# Learning one binding site, mutation by mutation

One tyrosine gives this site its character: an aromatic ring on a strand, beside a greasy helix surface with charged residues around it. The target is a bacterial microcompartment protein, a homohexamer of the family that tiles the shells of bacterial organelles. The binder is a small helical protein.

Target sequence: MGDALGLIETKGLVACIEAADAMCKAANVELIGYENVGSGLVTAMVKGDVGAVKAAVDSGVESAQRIGEVVTSLVIARPHNDINKIVSHYKIAD

Starting binder sequence: SSEDEAVERELISGGITIVAVANNPKYAKIIDEVFKKLKKILKERGLGEEEIRKLSKEELDKLDEELMFIFKEEFIKRLRQ

A model of the two together, with the target as the first chain:
Amino acid sequence: MGDALGLIETKGLVACIEAADAMCKAANVELIGYENVGSGLVTAMVKGDVGAVKAAVDSGVESAQRIGEVVTSLVIARPHNDINKIVSHYKIAD
Amino acid sequence: SSEDEAVERELISGGITIVAVANNPKYAKIIDEVFKKLKKILKERGLGEEEIRKLSKEELDKLDEELMFIFKEEFIKRLRQ
Repeated sequence: MGDALGLIETKGLVACIEAADAMCKAANVELIGYENVGSGLVTAMVKGDVGAVKAAVDSGVESAQRIGEVVTSLVIARPHNDINKIVSHYKIAD
Repeated sequence: SSEDEAVERELISGGITIVAVANNPKYAKIIDEVFKKLKKILKERGLGEEEIRKLSKEELDKLDEELMFIFKEEFIKRLRQ
């Protein structure tokens, strides 16, 4: 499994479940996390090779947008080794 | 374990980040199981994509709140097993 990281942040859990489902169906990626950052914002995260992660995020955004609001999406092709710690405490979309 | 106790406390406090928890294979498995249960609940209520799109903003917000509550309860239950 590759090291690329994909994120989709939605307003509400329902859209986030759809985003995560679509990401995993669209490509060979692994769901590695879910984050509730408060204010009704939730994030689903996947890992895989960069091509798979890009395809997954594209599909996940499209699917989630059909039933809710996608706030942020991001693909990080080569995340730094400490990014997992940063994501666990802070949003990394900046 | 002390890690399990810390995760439970963070979930109850409402500020938990799951990404650090999901790097542990035990917690990643729990997240997957709870996600599948939430999808099953939506299916049992007849809430597919088209039905969810028909919900008002208020109805969707209430559903989101309910599912978040269920997520936390199911996660903690599996953590305690």

That tyrosine is the target's Y34. Nearby, the target's helices offer L13, V14 and I17, with the charged residues E18, D21, K25 and R66 around them. The binder reaches the site with a loop (residues 16 to 22) and three helices, numbered 2 to 4.

Structures and outcomes alike are computed, plausible but untested. Each trial mutates the best design so far, called the reference, and a mutant replaces it only when it is predicted to bind better.

## 1. I16T with I52F

Q: In the binder's loop, I16 only grazes the target's N36. On helix 3, I52 sits against the target's V14 and I67. Could I16T and I52F together weaken the interaction with the target?

A: Yes, the pair likely weakens it, and the reference stays as it is. The model gives no dependable placement for either new side chain, so there are no new contacts to read. Phenylalanine may be too bulky for isoleucine's place, but the trial can't separate the two mutations.

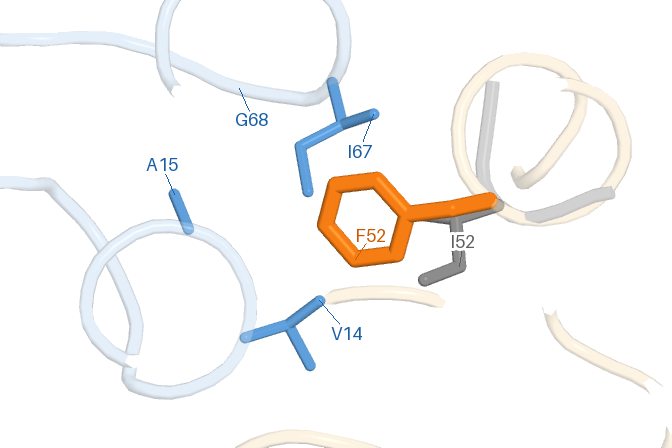
I52F laid onto the earlier design's pose, with the old side chain gray, the new one orange and the target's V14, A15, I67 and G68 blue. In every panel, a dashed line is a polar contact in that particular model; the text follows the consensus of the predictions, so the two can differ.

## 2. I16P with D64N

Q: I16 still just grazes N36. On helix 4, D64 rests on the target's G12 and hydrogen-bonds to the backbone of L13 and V14. When comparing with the reference, has the I16P and D64N version improved binding to the target?

A: Yes, predicted binding has improved, and this double mutant becomes the reference. P16 touches N36 as lightly as before. N64 keeps the hydrogen bonds and adds contact with V14, while binder residues I31, L38 and L67 gain contacts with G33, L13 and V14. Asparagine can hold those bonds without a negative charge, which may help, though proline shares the credit.

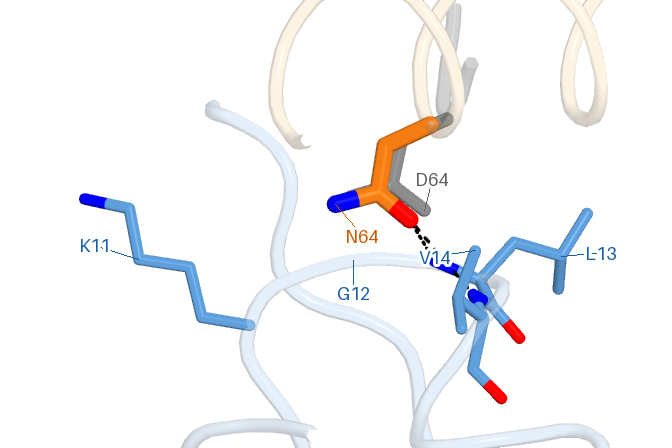
Close-up of D64N with the target's K11, G12, L13 and V14.

## 3. V19A with F71Y

Q: V19, in the loop, makes a backbone-to-backbone hydrogen bond with Y34. F71, on helix 4, lies against L13 and Y34. Identify the impact of V19A and F71Y on the binding strength of this binder.

A: Predicted binding strength decreases, so the reference is kept. The whole pose shifts. A19 brushes N84 and V87, and Y71 keeps Y34 but loses L13. I18 gains M45 and V87, while L67 lets go of V14. Less bulk at 19 or an added polar hydroxyl at 71 could be to blame; together they can't be told apart.

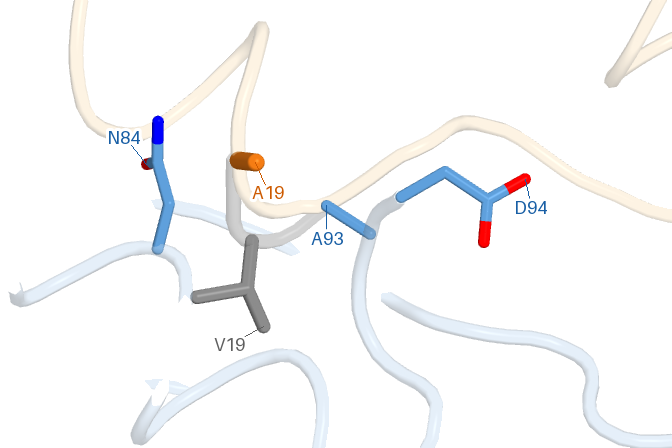
Close-up of V19A, the old binder laid onto the new pose, with the target's N84, A93 and D94.

## 4. L38K

Q: L38, on helix 2, nestles against the target's L13 and I17. Is binding better after L38K, or not?

A: Not. It's predicted to be much worse, and the reference doesn't change. The model can't place K38 with any confidence, so its contacts are unknown. The likely reason is simple: lysine puts a positive charge where a greasy leucine met two greasy residues.

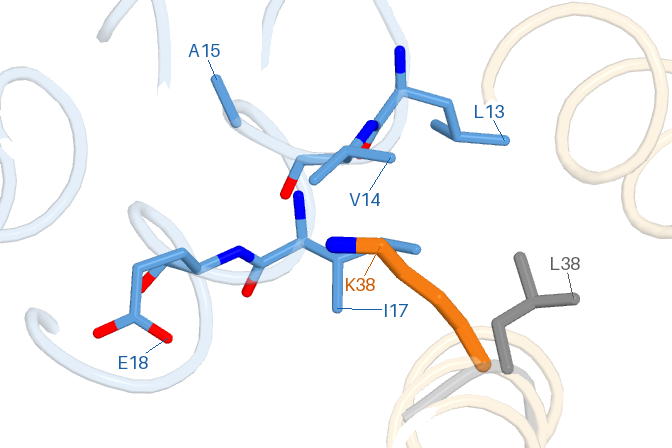
L38K laid onto the earlier design's pose, with the target's L13, V14, A15, I17 and E18.

## 5. A22F

Q: A22 sits at the end of the binding loop, where it only skims the target's I32. Could A22F weaken the interaction with the target?

A: Yes, it likely weakens it, and the reference stands. F22 does find a partner in Y34, but F71 loses its own contact with that tyrosine, and L38 comes away from L13. The large ring may gain its place at the expense of contacts already there.

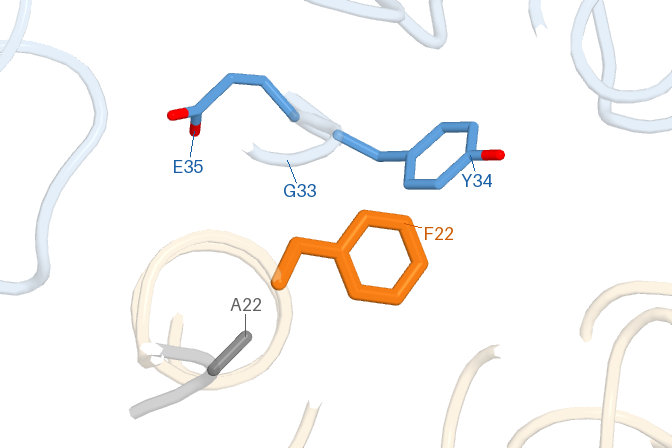
Close-up of A22F, the old binder laid onto the new pose, with the target's G33, Y34 and E35.

## 6. I18Y with N64H

Q: I18, in the loop, leans on Y34. N64 touches G12 and V14 and hydrogen-bonds to the backbone of L13 and V14. When comparing with the reference, has the I18Y and N64H version improved binding to the target?

A: No, predicted binding has declined sharply, and the reference remains. Neither new side chain has a trustworthy position. Both are larger than the ones they replace, so crowding is a reasonable guess, but the trial doesn't show which mutation matters more.

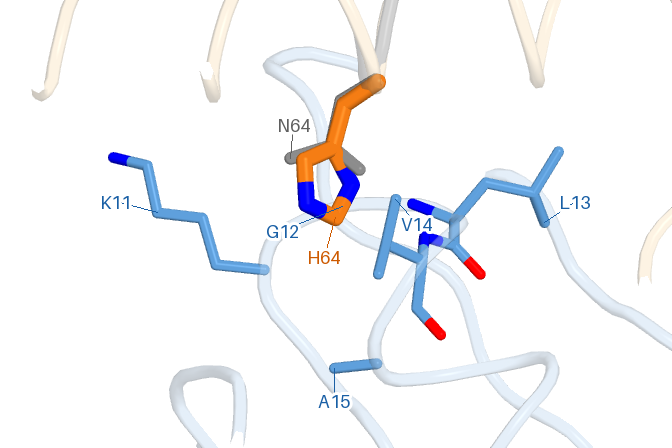
N64H laid onto the earlier design's pose, with the target's K11, G12, L13, V14 and A15.

## 7. E49Y

Q: E49, on helix 3, forms a salt bridge with the target's R66 and also contacts I67. Identify the impact of E49Y on the binding strength of this binder.

A: Predicted binding strength decreases, and the reference is unchanged. Y49 still meets R66 and I67, adds E18, and hydrogen-bonds to the backbone of S63. Elsewhere I18 gains N36 and L67 loses V14. Tyrosine is neutral, so the salt bridge is gone, and the new contacts apparently don't make up for it.

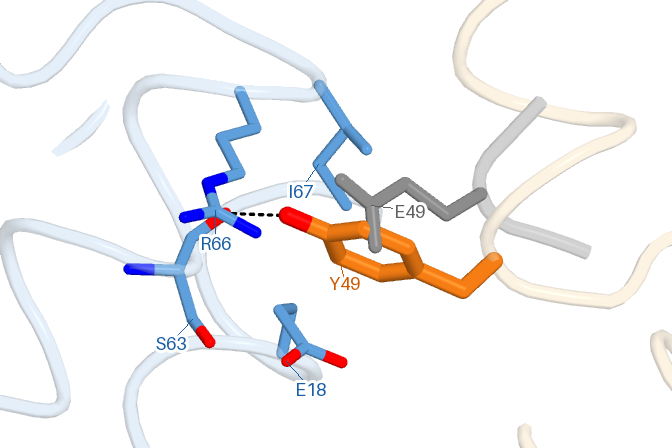
Close-up of E49Y with the target's E18, S63, R66 and I67.

## 8. A28L with K39E

Q: On helix 2, A28 touches the target's I32, while K39 forms salt bridges with E18 and D21, despite having the like-charged K25 close by. Is binding better after A28L and K39E, or not?

A: Not. It's predicted to be much worse, so the reference holds. L28 keeps I32. E39 now rests on I17, with its negative charge near that of D21. M68 gains N36, but I31 loses G33 and L67 loses V14. Reversing the charge at 39 probably turns attraction into repulsion, although A28L may contribute.

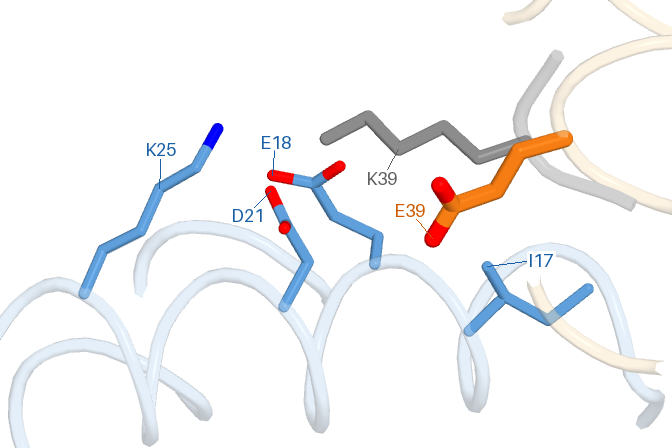
Close-up of K39E with the target's I17, E18, D21 and K25.

## 9. A28H

Q: A28 is back in the reference, touching I32 from helix 2. Could A28H weaken the interaction with the target?

A: Yes, it likely weakens it, and the reference is retained. H28 keeps I32 and gains a hydrogen bond to the target's E30, yet F35 loses its contact with Y34. The larger side chain may disturb its surroundings, at a cost greater than one new hydrogen bond repays.

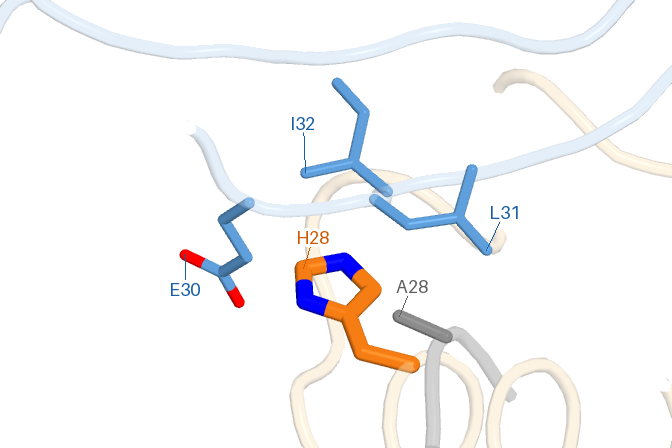
Close-up of A28H with the target's E30, L31 and I32.

## 10. F35A with M68N

Q: F35, on helix 2, reaches four target residues: L13, I17, A20 and Y34. M68, on helix 4, touches L13. When comparing with the reference, has the F35A and M68N version improved binding to the target?

A: No, predicted binding has declined sharply, and the reference stays put. The model settles on no reliable position for A35 or N68. Alanine gives up nearly all of phenylalanine's greasy bulk, a plausible cause, but M68N changes at the same time.

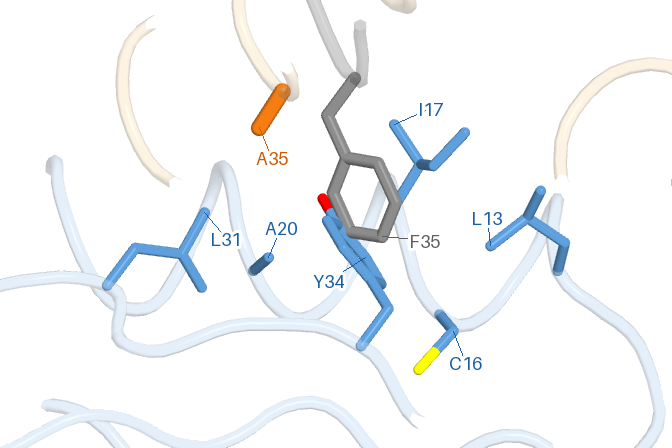
Close-up of F35A with the target's L13, C16, I17, A20, L31 and Y34.

## 11. F35V

Q: Here F35 changes alone, from the same contacts with L13, I17, A20 and Y34. Identify the impact of F35V on the binding strength of this binder.

A: Predicted binding strength decreases, again by a large margin, and the reference survives. V35 has no dependable placement either. Valine is greasy too, so greasiness alone seems not to be enough; the size of the aromatic ring probably matters.

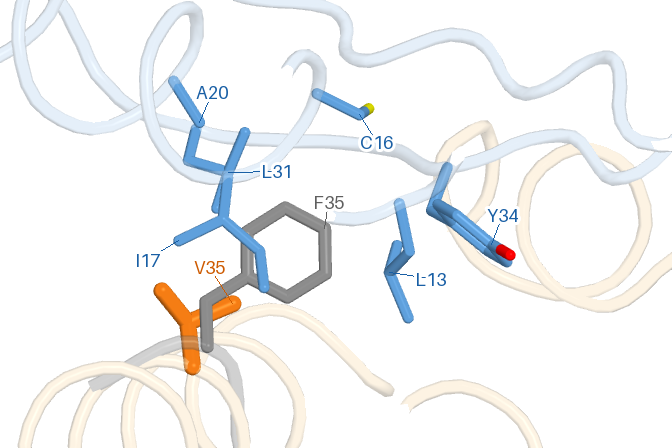
F35V laid onto the earlier design's pose, with the target's L13, C16, I17, A20, L31 and Y34.

## 12. A22E

Q: The loop's A22 still only skims I32. Is binding better after A22E, or not?

A: Better, yes, by prediction, and A22E joins the reference. The contacts explain little: E22 lightly touches K47 and I83, and L38 loses L13. A negative charge near the positive K47 may help, but the model shows no salt bridge between them.

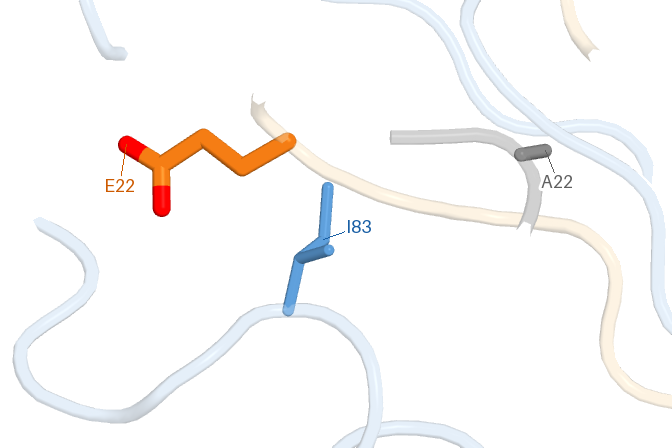
Close-up of A22E, the old binder laid onto the new pose, with the target's I83.

## 13. E49K

Q: E49 holds its salt bridge with R66 and its contact with I67. Could E49K weaken the interaction with the target?

A: Yes, it likely weakens it, so the reference carries on. K49 keeps I67 and forms a salt bridge with E18 in place of the one with R66, while I31 loses G33. One salt bridge replaces another, so the count doesn't explain the drop; a positive charge this close to R66 may.

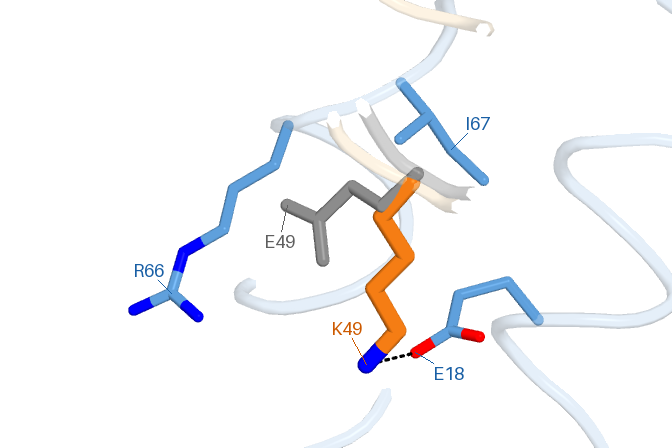
Close-up of E49K with the target's E18, R66 and I67.

## 14. M68E

Q: M68, on helix 4, touches the target's L13 and N36. When comparing with the reference, has the M68E version improved binding to the target?

A: Yes, predicted binding has improved, and M68E enters the reference. E68 keeps L13 but loses N36, and no new contact appears. The contacts therefore don't explain the gain.

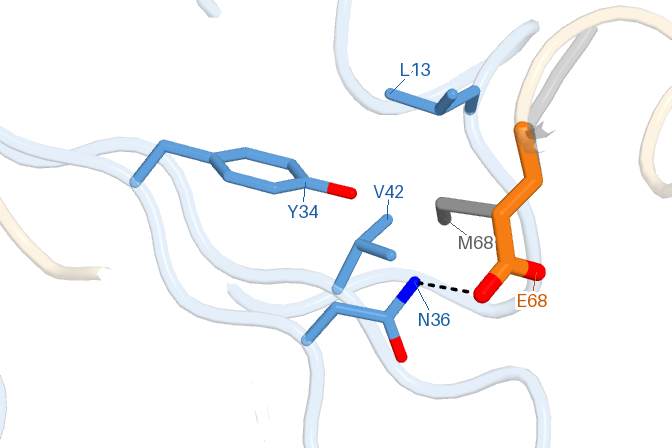
Close-up of M68E with the target's L13, Y34, N36 and V42.

## 15. F71Y

Q: F71 lies against L13 and Y34, and this time it changes without V19A. Identify the impact of F71Y on the binding strength of this binder.

A: Predicted binding strength decreases, and the reference is kept. Y71 holds Y34 but loses L13, as it does in trial 3. L67 also loses V14, although I18 gains Y90, L38 gains L13, and E68 hydrogen-bonds to Y34. The added hydroxyl probably suits greasy L13 poorly.

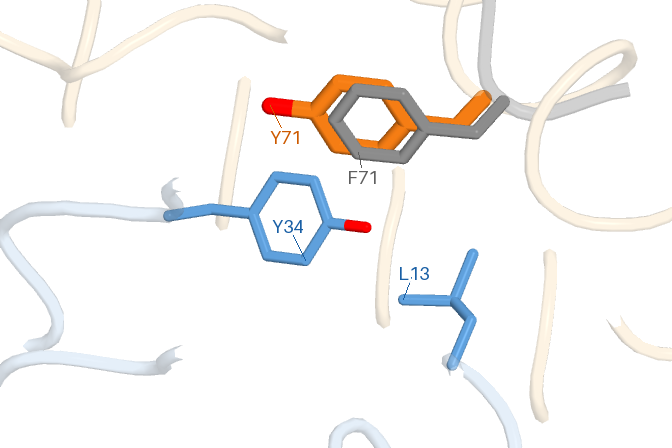
Close-up of F71Y with the target's L13 and Y34.

## 16. N64T

Q: N64 touches G12 and V14 and hydrogen-bonds to the backbone of L13 and V14. Is binding better after N64T, or not?

A: Not. It's predicted to be worse, and the reference doesn't move. T64 only grazes G12, L13 and V14, and the hydrogen bonds disappear. K39 gains a salt bridge with E18, but F35 and L67 both lose L13. Threonine's shorter side chain may not reach as asparagine's does.

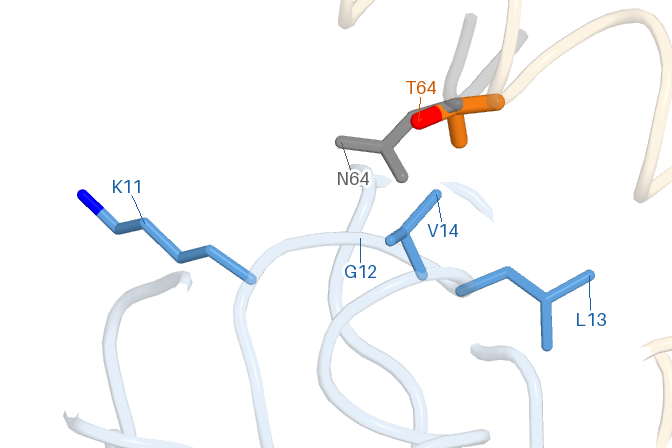
Close-up of N64T with the target's K11, G12, L13 and V14.

## 17. A28L

Q: A28 now lightly touches L31 and I32, and it changes without K39E. Could A28L weaken the interaction with the target?

A: Yes, it likely weakens it, and the reference stays. L28 makes fuller contact with L31 and I32, but V19 loses Y34, I31 loses G33 and L67 loses V14. The extra bulk may improve one spot while loosening others.

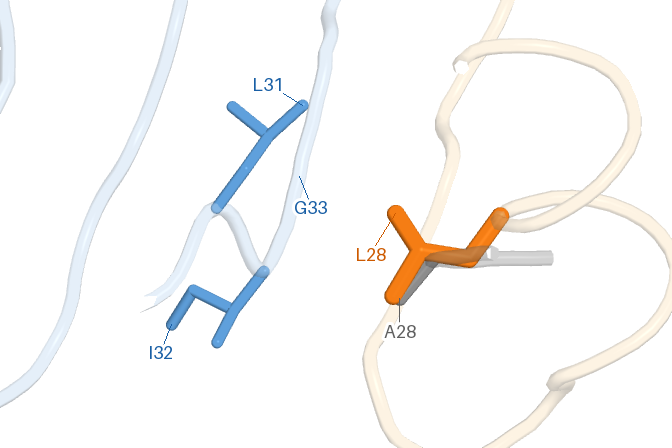
Close-up of A28L with the target's L31, I32 and G33.

## The best design

The overall best is the reference from trial 14. It carries I16P, D64N, A22E and M68E, and is predicted to bind far better than the starting design.

Final binder sequence: SSEDEAVERELISGGPTIVAVENNPKYAKIIDEVFKKLKKILKERGLGEEEIRKLSKEELDKLNEELEFIFKEEFIKRLRQ

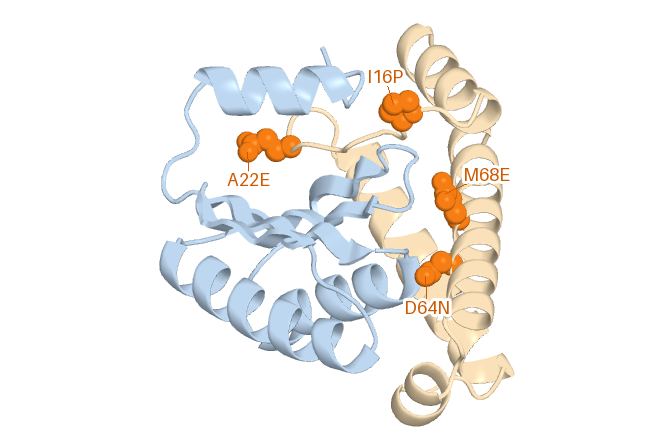
The whole final complex, target pale blue and binder pale orange, with the side chains that differ from the start as orange spheres.

## What this target wants from a binder

The predictions favor a greasy core against the target's L13, V14, I17 and Y34. F35 is its clearest anchor: valine alone costs a great deal. L38 should stay greasy, since lysine is heavily penalized, and F71 is preferred over tyrosine. I52, L60, L63 and L67 also meet V14, though only I52 is tested, and only alongside another mutation.

Around that core, polar groups need matching partners. Position 64 favors asparagine, which hydrogen-bonds to the backbone of L13 and V14; threonine loses those bonds, and histidine fails in a pair. Position 49 favors a negative charge facing R66, as both tyrosine and lysine do worse. K39 suits the acidic D21, but its reversal is tested only together with A28L. That pair falls much further than A28L does alone, which hints that the charge matters.

Position 28 favors small alanine over leucine or histidine, even though both make new or fuller contacts. Glutamate is favored at 22, where phenylalanine is not, and at 68 in place of methionine, for reasons the contacts leave mostly open. Proline at 16 arrives with D64N, so its own value is unknown.

What to avoid, then, is charge in the greasy core, a positive charge facing R66, and bulk added for the sake of one more contact. Several mutants here gain a contact and are still predicted to bind worse, often as contacts elsewhere are lost.